Student: The target is FliS, a flagellar export chaperone from Gammaproteobacteria: MLIAGAQDRIAEARGAMERQQVARQGELVGKAISIVDNLRVSLDHSKGGELAGNLGDLYDYMQRRLVEANATSDPAILAEVHGLLGTVREGWEAIPAEFRHSAT

The starting binder is a nanobody: QVQLVESGGGSVQAGGSLRLSCAASGNSGSIFSAGWFRQAPGKEREGVAALFALDGRTYYADSVKGRFTVSLDNAKNTVYLQMNSLKPEDTALYYCAATYLIRLPGPPYTGLETYWGQGTQVTVSA

Co-folded model of the target and the binder:
């Protein structure tokens, strides 16, 4: 559940940011960046082709935004990345969720 | 607008085989995941098979395991359902659904969209 873990770290970082806990904010954003990097390096470009490339670009964008969010203490950027991770998470869950209407 | 189109349905006797195809019309991006679903008269819609393009992972309903195979042709962006050893209880309207990773004109330049097909009838006679 790497995506959910990244989202949790971002939500915690937003809370730390609002309370002006700069050291804790940086630690939590750093953890989120590490999780996103794990998602990015786990992509199999030989199997995924253009899909893996496009998803890799999205993960790279998230990492750049997380760095900016921490540098500027901007919670709107954290919310942006949290939402993007949610979108990717839904891509993994959308088809399996339809199986919940499942067969007898 | 992207539209999924199923084909390959029809009538067959029990024990026979059919291959369903599902392809997008228009600019769809890259398939992230796809699934086949069916609905028989008087029954709720059920998931039949699903595939994730990134790692090739597949899922099957217990009722079709060993008889049905889902696959993807990346070059054609087409999803297939090979149905072997068909039974009368497989009679249903079969739908495909697919989630696509699409390009956007602005940041983040990537989005996800899910589309459904209209369905193709499969009828298996005893």

How does it sit on the target?

Tutor: Every structure and outcome here is a computed prediction, not a laboratory measurement. Numbering runs sequentially along each chain, without an antibody scheme. The nanobody lies across FliS helices. Its Phe32 in CDR1 and Phe52 and Leu54 in CDR2 gather around target Trp92, while CDR3 reaches target Asn54, Leu58, Tyr61 and Thr87. In the framework, Phe37 meets target Phe99, and Arg45 forms a salt bridge with target Glu98.

Student: Binder Leu112 in CDR3 rests against target Thr87 and Val88. Is L112I worth synthesizing if my goal is tighter binding?

Tutor: Probably not; predicted binding looks unchanged. Isoleucine touches the same residues, suggesting that a similarly sized hydrocarbon serves equally well. The starting design remains the parent sequence.

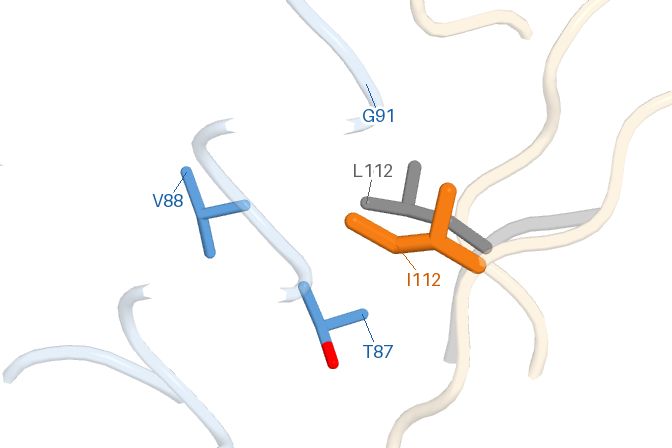
L112I beside target Thr87, Val88 and Gly91, with the old side chain gray, the new one orange and target residues blue. Here and below, any dashes link polar atoms that lie close in one sampled model; some don't hold up in repeat predictions, and the text doesn't count them.

Student: Binder Thr110 in CDR3 touches target Leu58. What would you expect from T110F?

Tutor: Expect stronger binding, probably. Phenylalanine contacts both Leu58 and Asn54 of the target, and contacts elsewhere rearrange. The larger ring plausibly buries more nonpolar surface than threonine can. T110F joins the parent sequence.

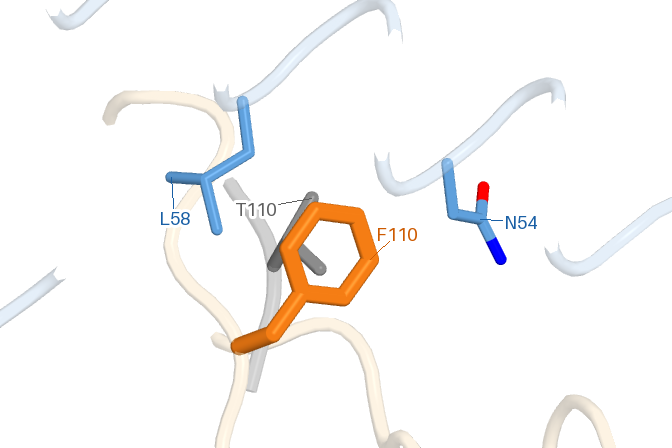
T110F beside target Asn54 and Leu58.

Student: Binder Phe52 in CDR2 lies against target Trp92 and Pro96. How does F52I compare with the parent sequence in affinity?

Tutor: It is predicted to match closely. Isoleucine keeps target Pro96 but loses Trp92, while binder Phe32 gains target Val88. An aromatic ring seems dispensable here, although the parent sequence keeps it.

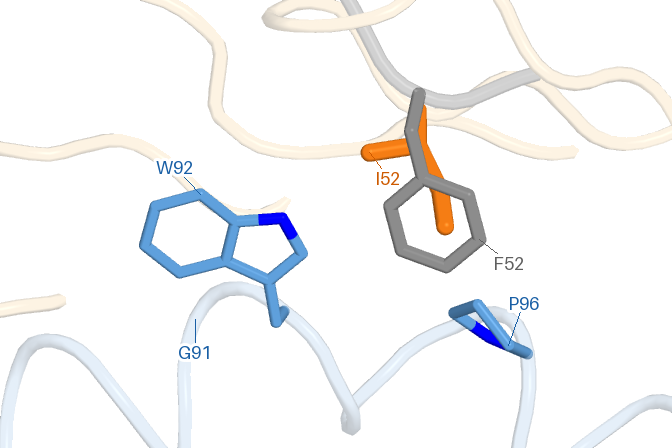
F52I beside target Gly91, Trp92 and Pro96.

Student: Binder Ile31 in CDR1 only grazes target Leu51. Is the design improved by I31R?

Tutor: It appears not; predicted binding worsens sharply, and no reliable pose emerges. Such a light contact doesn't explain the loss, though a long, charged side chain might disturb the loop or suit the nearby leucine poorly. Isoleucine stays.

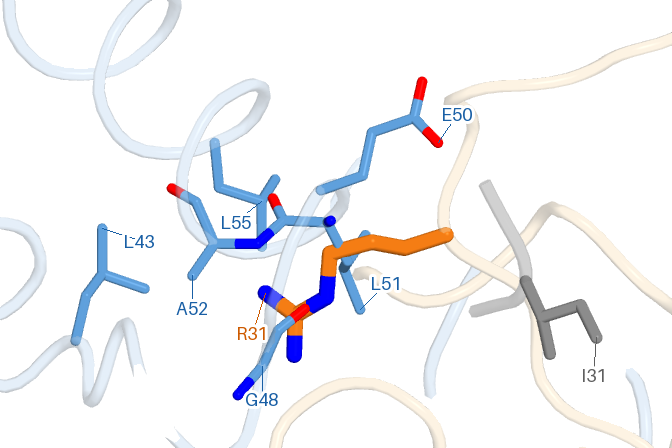
I31R laid onto the earlier design's pose, near target Glu50, Leu51 and Leu55.

Student: Binder Ala53 in CDR2 brushes target Lys47, Gly48 and Leu51. Is A53R worth making for tighter binding?

Tutor: Yes, it is predicted to bind better. Arginine lies against target Gly48 and Leu51 and hydrogen-bonds to that glycine's backbone. Its length probably spans a gap alanine cannot, bringing a donor to the backbone carbonyl. A53R is carried forward.

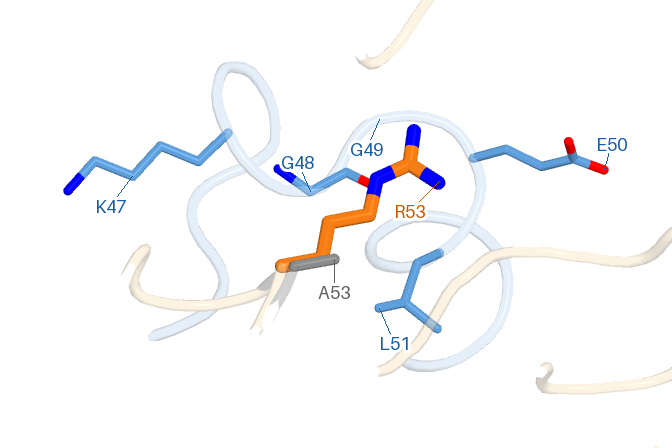
A53R beside target Lys47, Gly48 and Leu51.

Student: Binder Ser33 in CDR1 touches target Ile95, and binder Leu112 now meets target Thr87, Glu90 and Gly91. What would you expect from S33H with L112N?

Tutor: Expect much weaker binding. Histidine meets target Gly91 instead, asparagine keeps only target Thr87, and binder Phe32 loses target Trp92. Crowding by histidine or the loss of leucine's nonpolar surface could be responsible, but the pair can't separate them. Neither is kept.

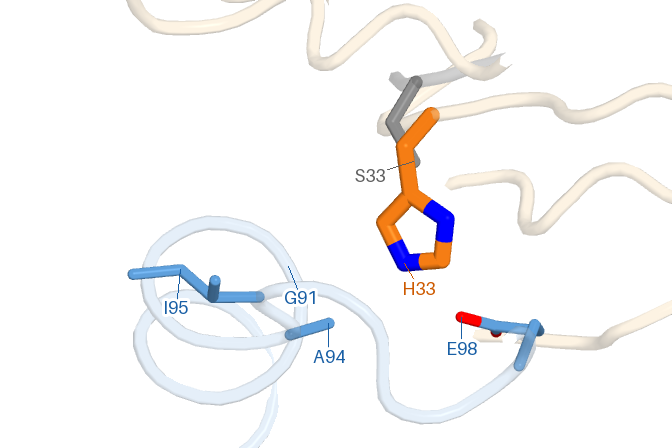
S33H beside target Gly91, Ala94 and Ile95.

Student: Back at binder Phe52, on target Trp92 and Pro96, how does F52E compare with the parent sequence?

Tutor: Its predicted affinity falls far short, and the complex has no dependable arrangement. Since isoleucine is tolerated, the likely trouble is putting a charge against a nonpolar patch. The substitution is dropped.

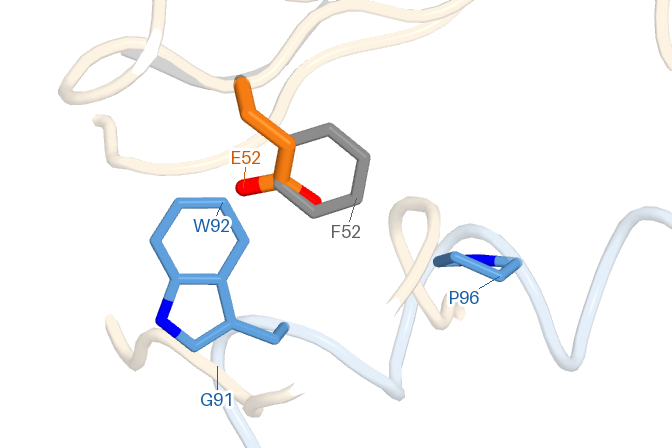
F52E beside target Gly91, Trp92 and Pro96.

Student: Binder Ala34 in CDR1 just reaches target Ile95. Does A34F improve the design?

Tutor: It appears not; modelled binding worsens. The ring hardly touches that isoleucine, while binder Arg53 and Asn74 lose their hydrogen bonds to the backbones of target Gly48 and Lys47. The added bulk may shift how the nanobody sits, so alanine stays.

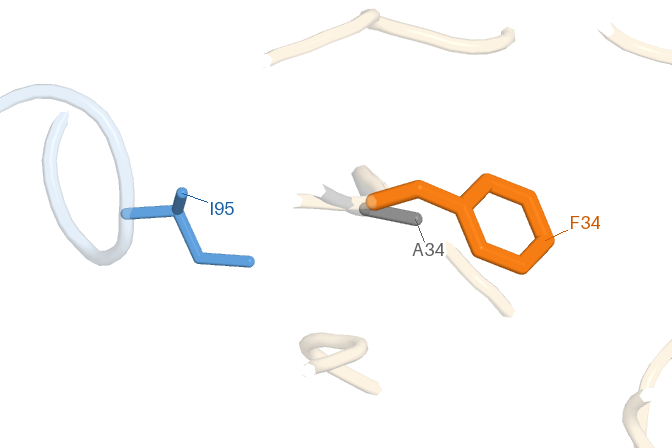
A34F beside target Ile95.

Student: Is F52V, at the binder position facing target Trp92 and Pro96, worth synthesizing for tighter binding?

Tutor: Probably not; computed binding is about the same. Valine keeps both contacts, and hydrogen bonds elsewhere come and go. With isoleucine tolerated and glutamate not, nonpolar character seems to matter more than size. The parent sequence is unchanged.

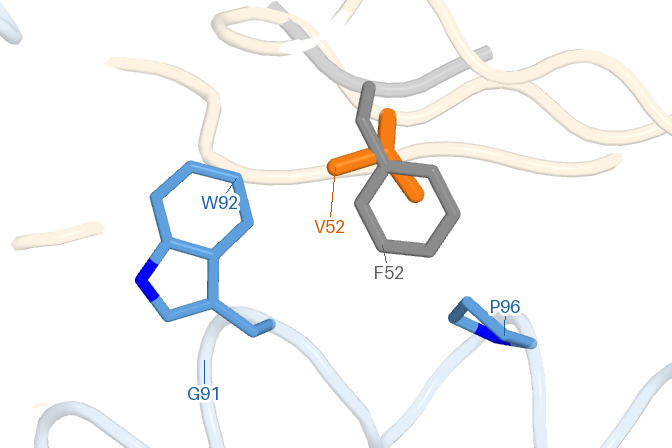
F52V beside target Gly91, Trp92 and Pro96.

Student: Binder Tyr59 in CDR2 and Leu104 in CDR3 make no consistent target contact. What would you expect from Y59L with L104P?

Tutor: Expect much stronger binding, probably. The new leucine only skims target Pro96, and the proline has no lasting contact, so their own contacts don't explain it. Elsewhere, binder Phe32 gains target Leu55, binder Phe37 gains target Ile95, and binder Ser33 hydrogen-bonds to the backbone of target Gly91, though other contacts are lost. Proline might stiffen CDR3, but neither substitution can be credited alone. Both enter the parent sequence.

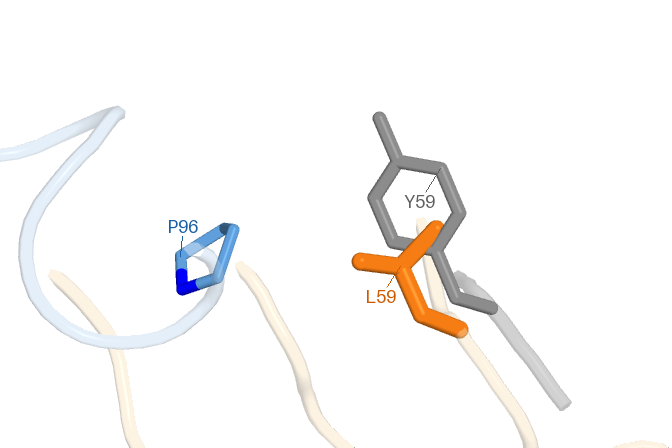
Y59L beside target Pro96.

Student: Binder Gly29 in CDR1 grazes target Glu50, while binder Leu54 in CDR2 nestles among target Leu51, Leu55 and Trp92. How does G29R with L54V compare?

Tutor: It is predicted to fall far below the parent sequence, with no trustworthy pose. Valine may be too short for that hydrophobic cluster, or CDR1 may need glycine's flexibility. The cause is unresolved, and both are dropped.

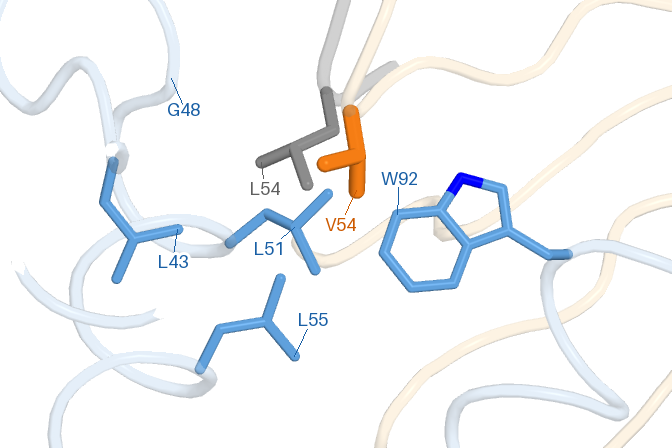
L54V beside target Leu51, Leu55 and Trp92.

Student: Binder Phe110 now covers target Asp57, Leu58 and Tyr61. Is the design improved by F110N?

Tutor: It appears not; predicted binding is far weaker. Asparagine holds no stable target contact, although binder Tyr109 picks up target Leu58. A small polar group probably cannot replace the ring's broad surface. Phenylalanine stays.

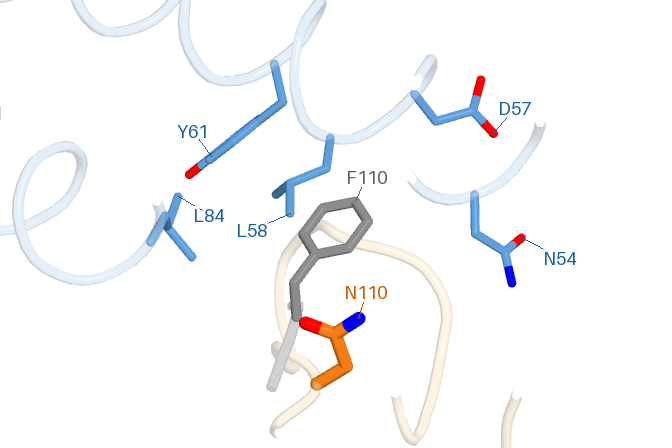
F110N beside target Asp57, Leu58 and Tyr61.

Student: Binder Ala34 still brushes target Ile95, and binder Tyr109 in CDR3 leans on target Tyr61. Is A34V with Y109R worth making?

Tutor: No, it is predicted to bind much worse. Valine adds no real contact, arginine fails to hold the target, and binder Pro108 loses target Glu80 and Leu84. Losing the aromatic contact may unsettle CDR3, but A34F suggests that bulk at binder position 34 could also hurt. Neither is kept.

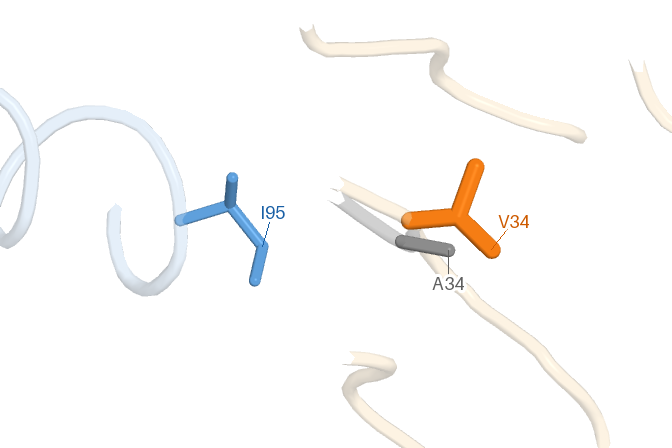
A34V beside target Ile95.

Student: Binder Phe32 in CDR1 sits among target Leu51, Leu55, Gly91 and Trp92. What would you expect from F32K?

Tutor: Expect far weaker binding, with no convincing placement on the target. The ring probably anchors the binder in this hydrophobic patch, where lysine would bury a charge. The parent sequence stands.

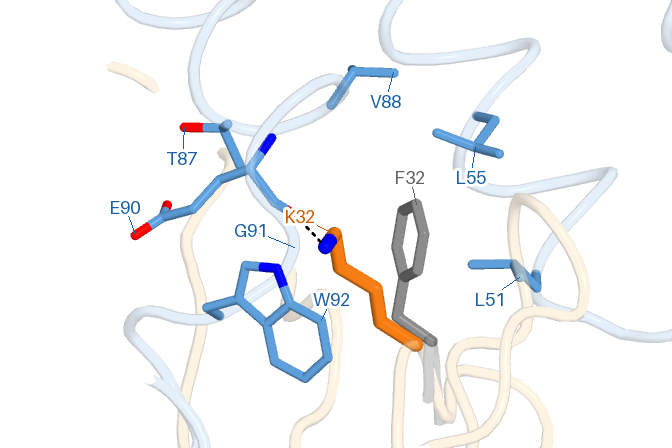
F32K beside target Leu51, Leu55, Gly91 and Trp92.

Student: Returning to binder Phe110, on target Asp57, Leu58 and Tyr61, how does F110E compare?

Tutor: Its modelled affinity falls far short. Glutamate keeps only target Leu58, and binder Phe32 loses target Leu55. As with threonine and asparagine, the missing ring is the likely weakness, and repulsion from target Asp57 may add to it. F110E is dropped.

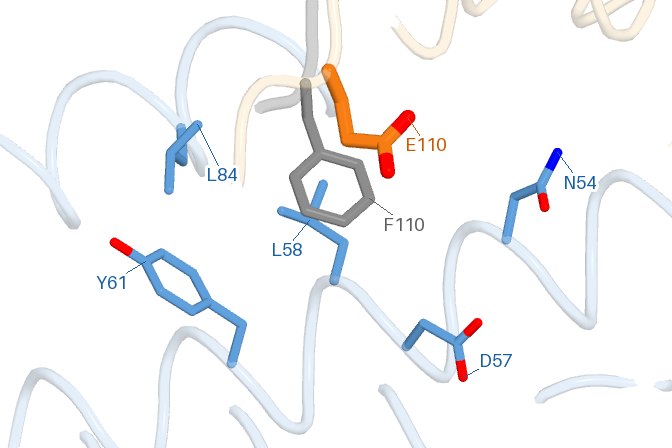
F110E beside target Asp57, Leu58 and Tyr61.

Student: Binder Leu112 contacts target Thr87, Glu90 and Gly91. Does L112Y improve the design?

Tutor: It appears not; predicted binding worsens greatly. Tyrosine trades target Glu90 for Val88, while binder Phe32 loses target Leu55 and binder Ser33 loses its hydrogen bond to target Gly91. Given the earlier tolerance of isoleucine, tyrosine may be too bulky and displace its neighbors. Leucine stays.

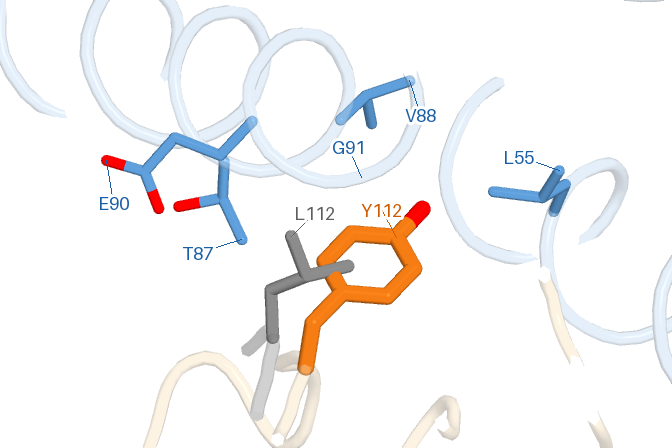
L112Y beside target Thr87, Val88, Glu90 and Gly91.

Student: Which design is best overall?

Tutor: The one carrying A53R, Y59L, L104P and T110F, which has a confidently modelled interface and is predicted to bind far better than the start: QVQLVESGGGSVQAGGSLRLSCAASGNSGSIFSAGWFRQAPGKEREGVAALFRLDGRTLYADSVKGRFTVSLDNAKNTVYLQMNSLKPEDTALYYCAATYLIRPPGPPYFGLETYWGQGTQVTVSA

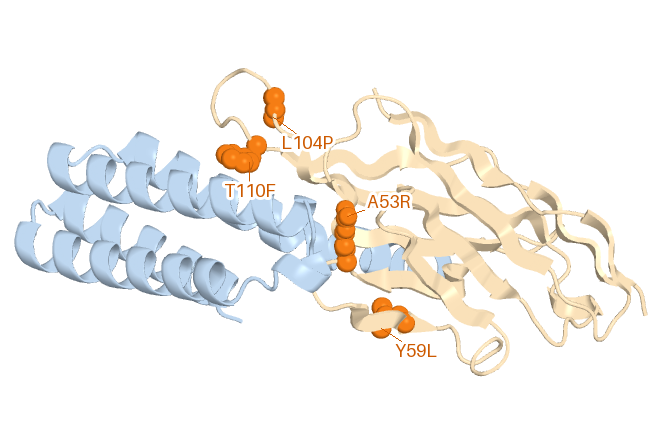
The whole final complex, with the target pale blue, the binder pale orange and side chains that differ from the start as orange spheres.

Student: What does this target want from a binder?

Tutor: The predictions favor nonpolar cover over target Leu51, Leu55 and Trp92, supplied by binder Phe32 and Leu54, and a ring at binder position 110 against target Leu58 and Tyr61. Binder position 52 accepts nonpolar side chains of several sizes, 112 suits leucine or isoleucine, and 34 seems best kept small.

They also favor arginine at binder position 53, although its hydrogen bond is absent from the final model, and binder Leu59 with Pro104 as a pair. Binder Arg45 and Arg103 form salt bridges with target Glu98 and Asp57, respectively, but no substitution tests their worth. On the binder, the predictions argue against charges like those tried at 31, 32 and 52, polar replacements at 110, and bulky rings at 34 or 112.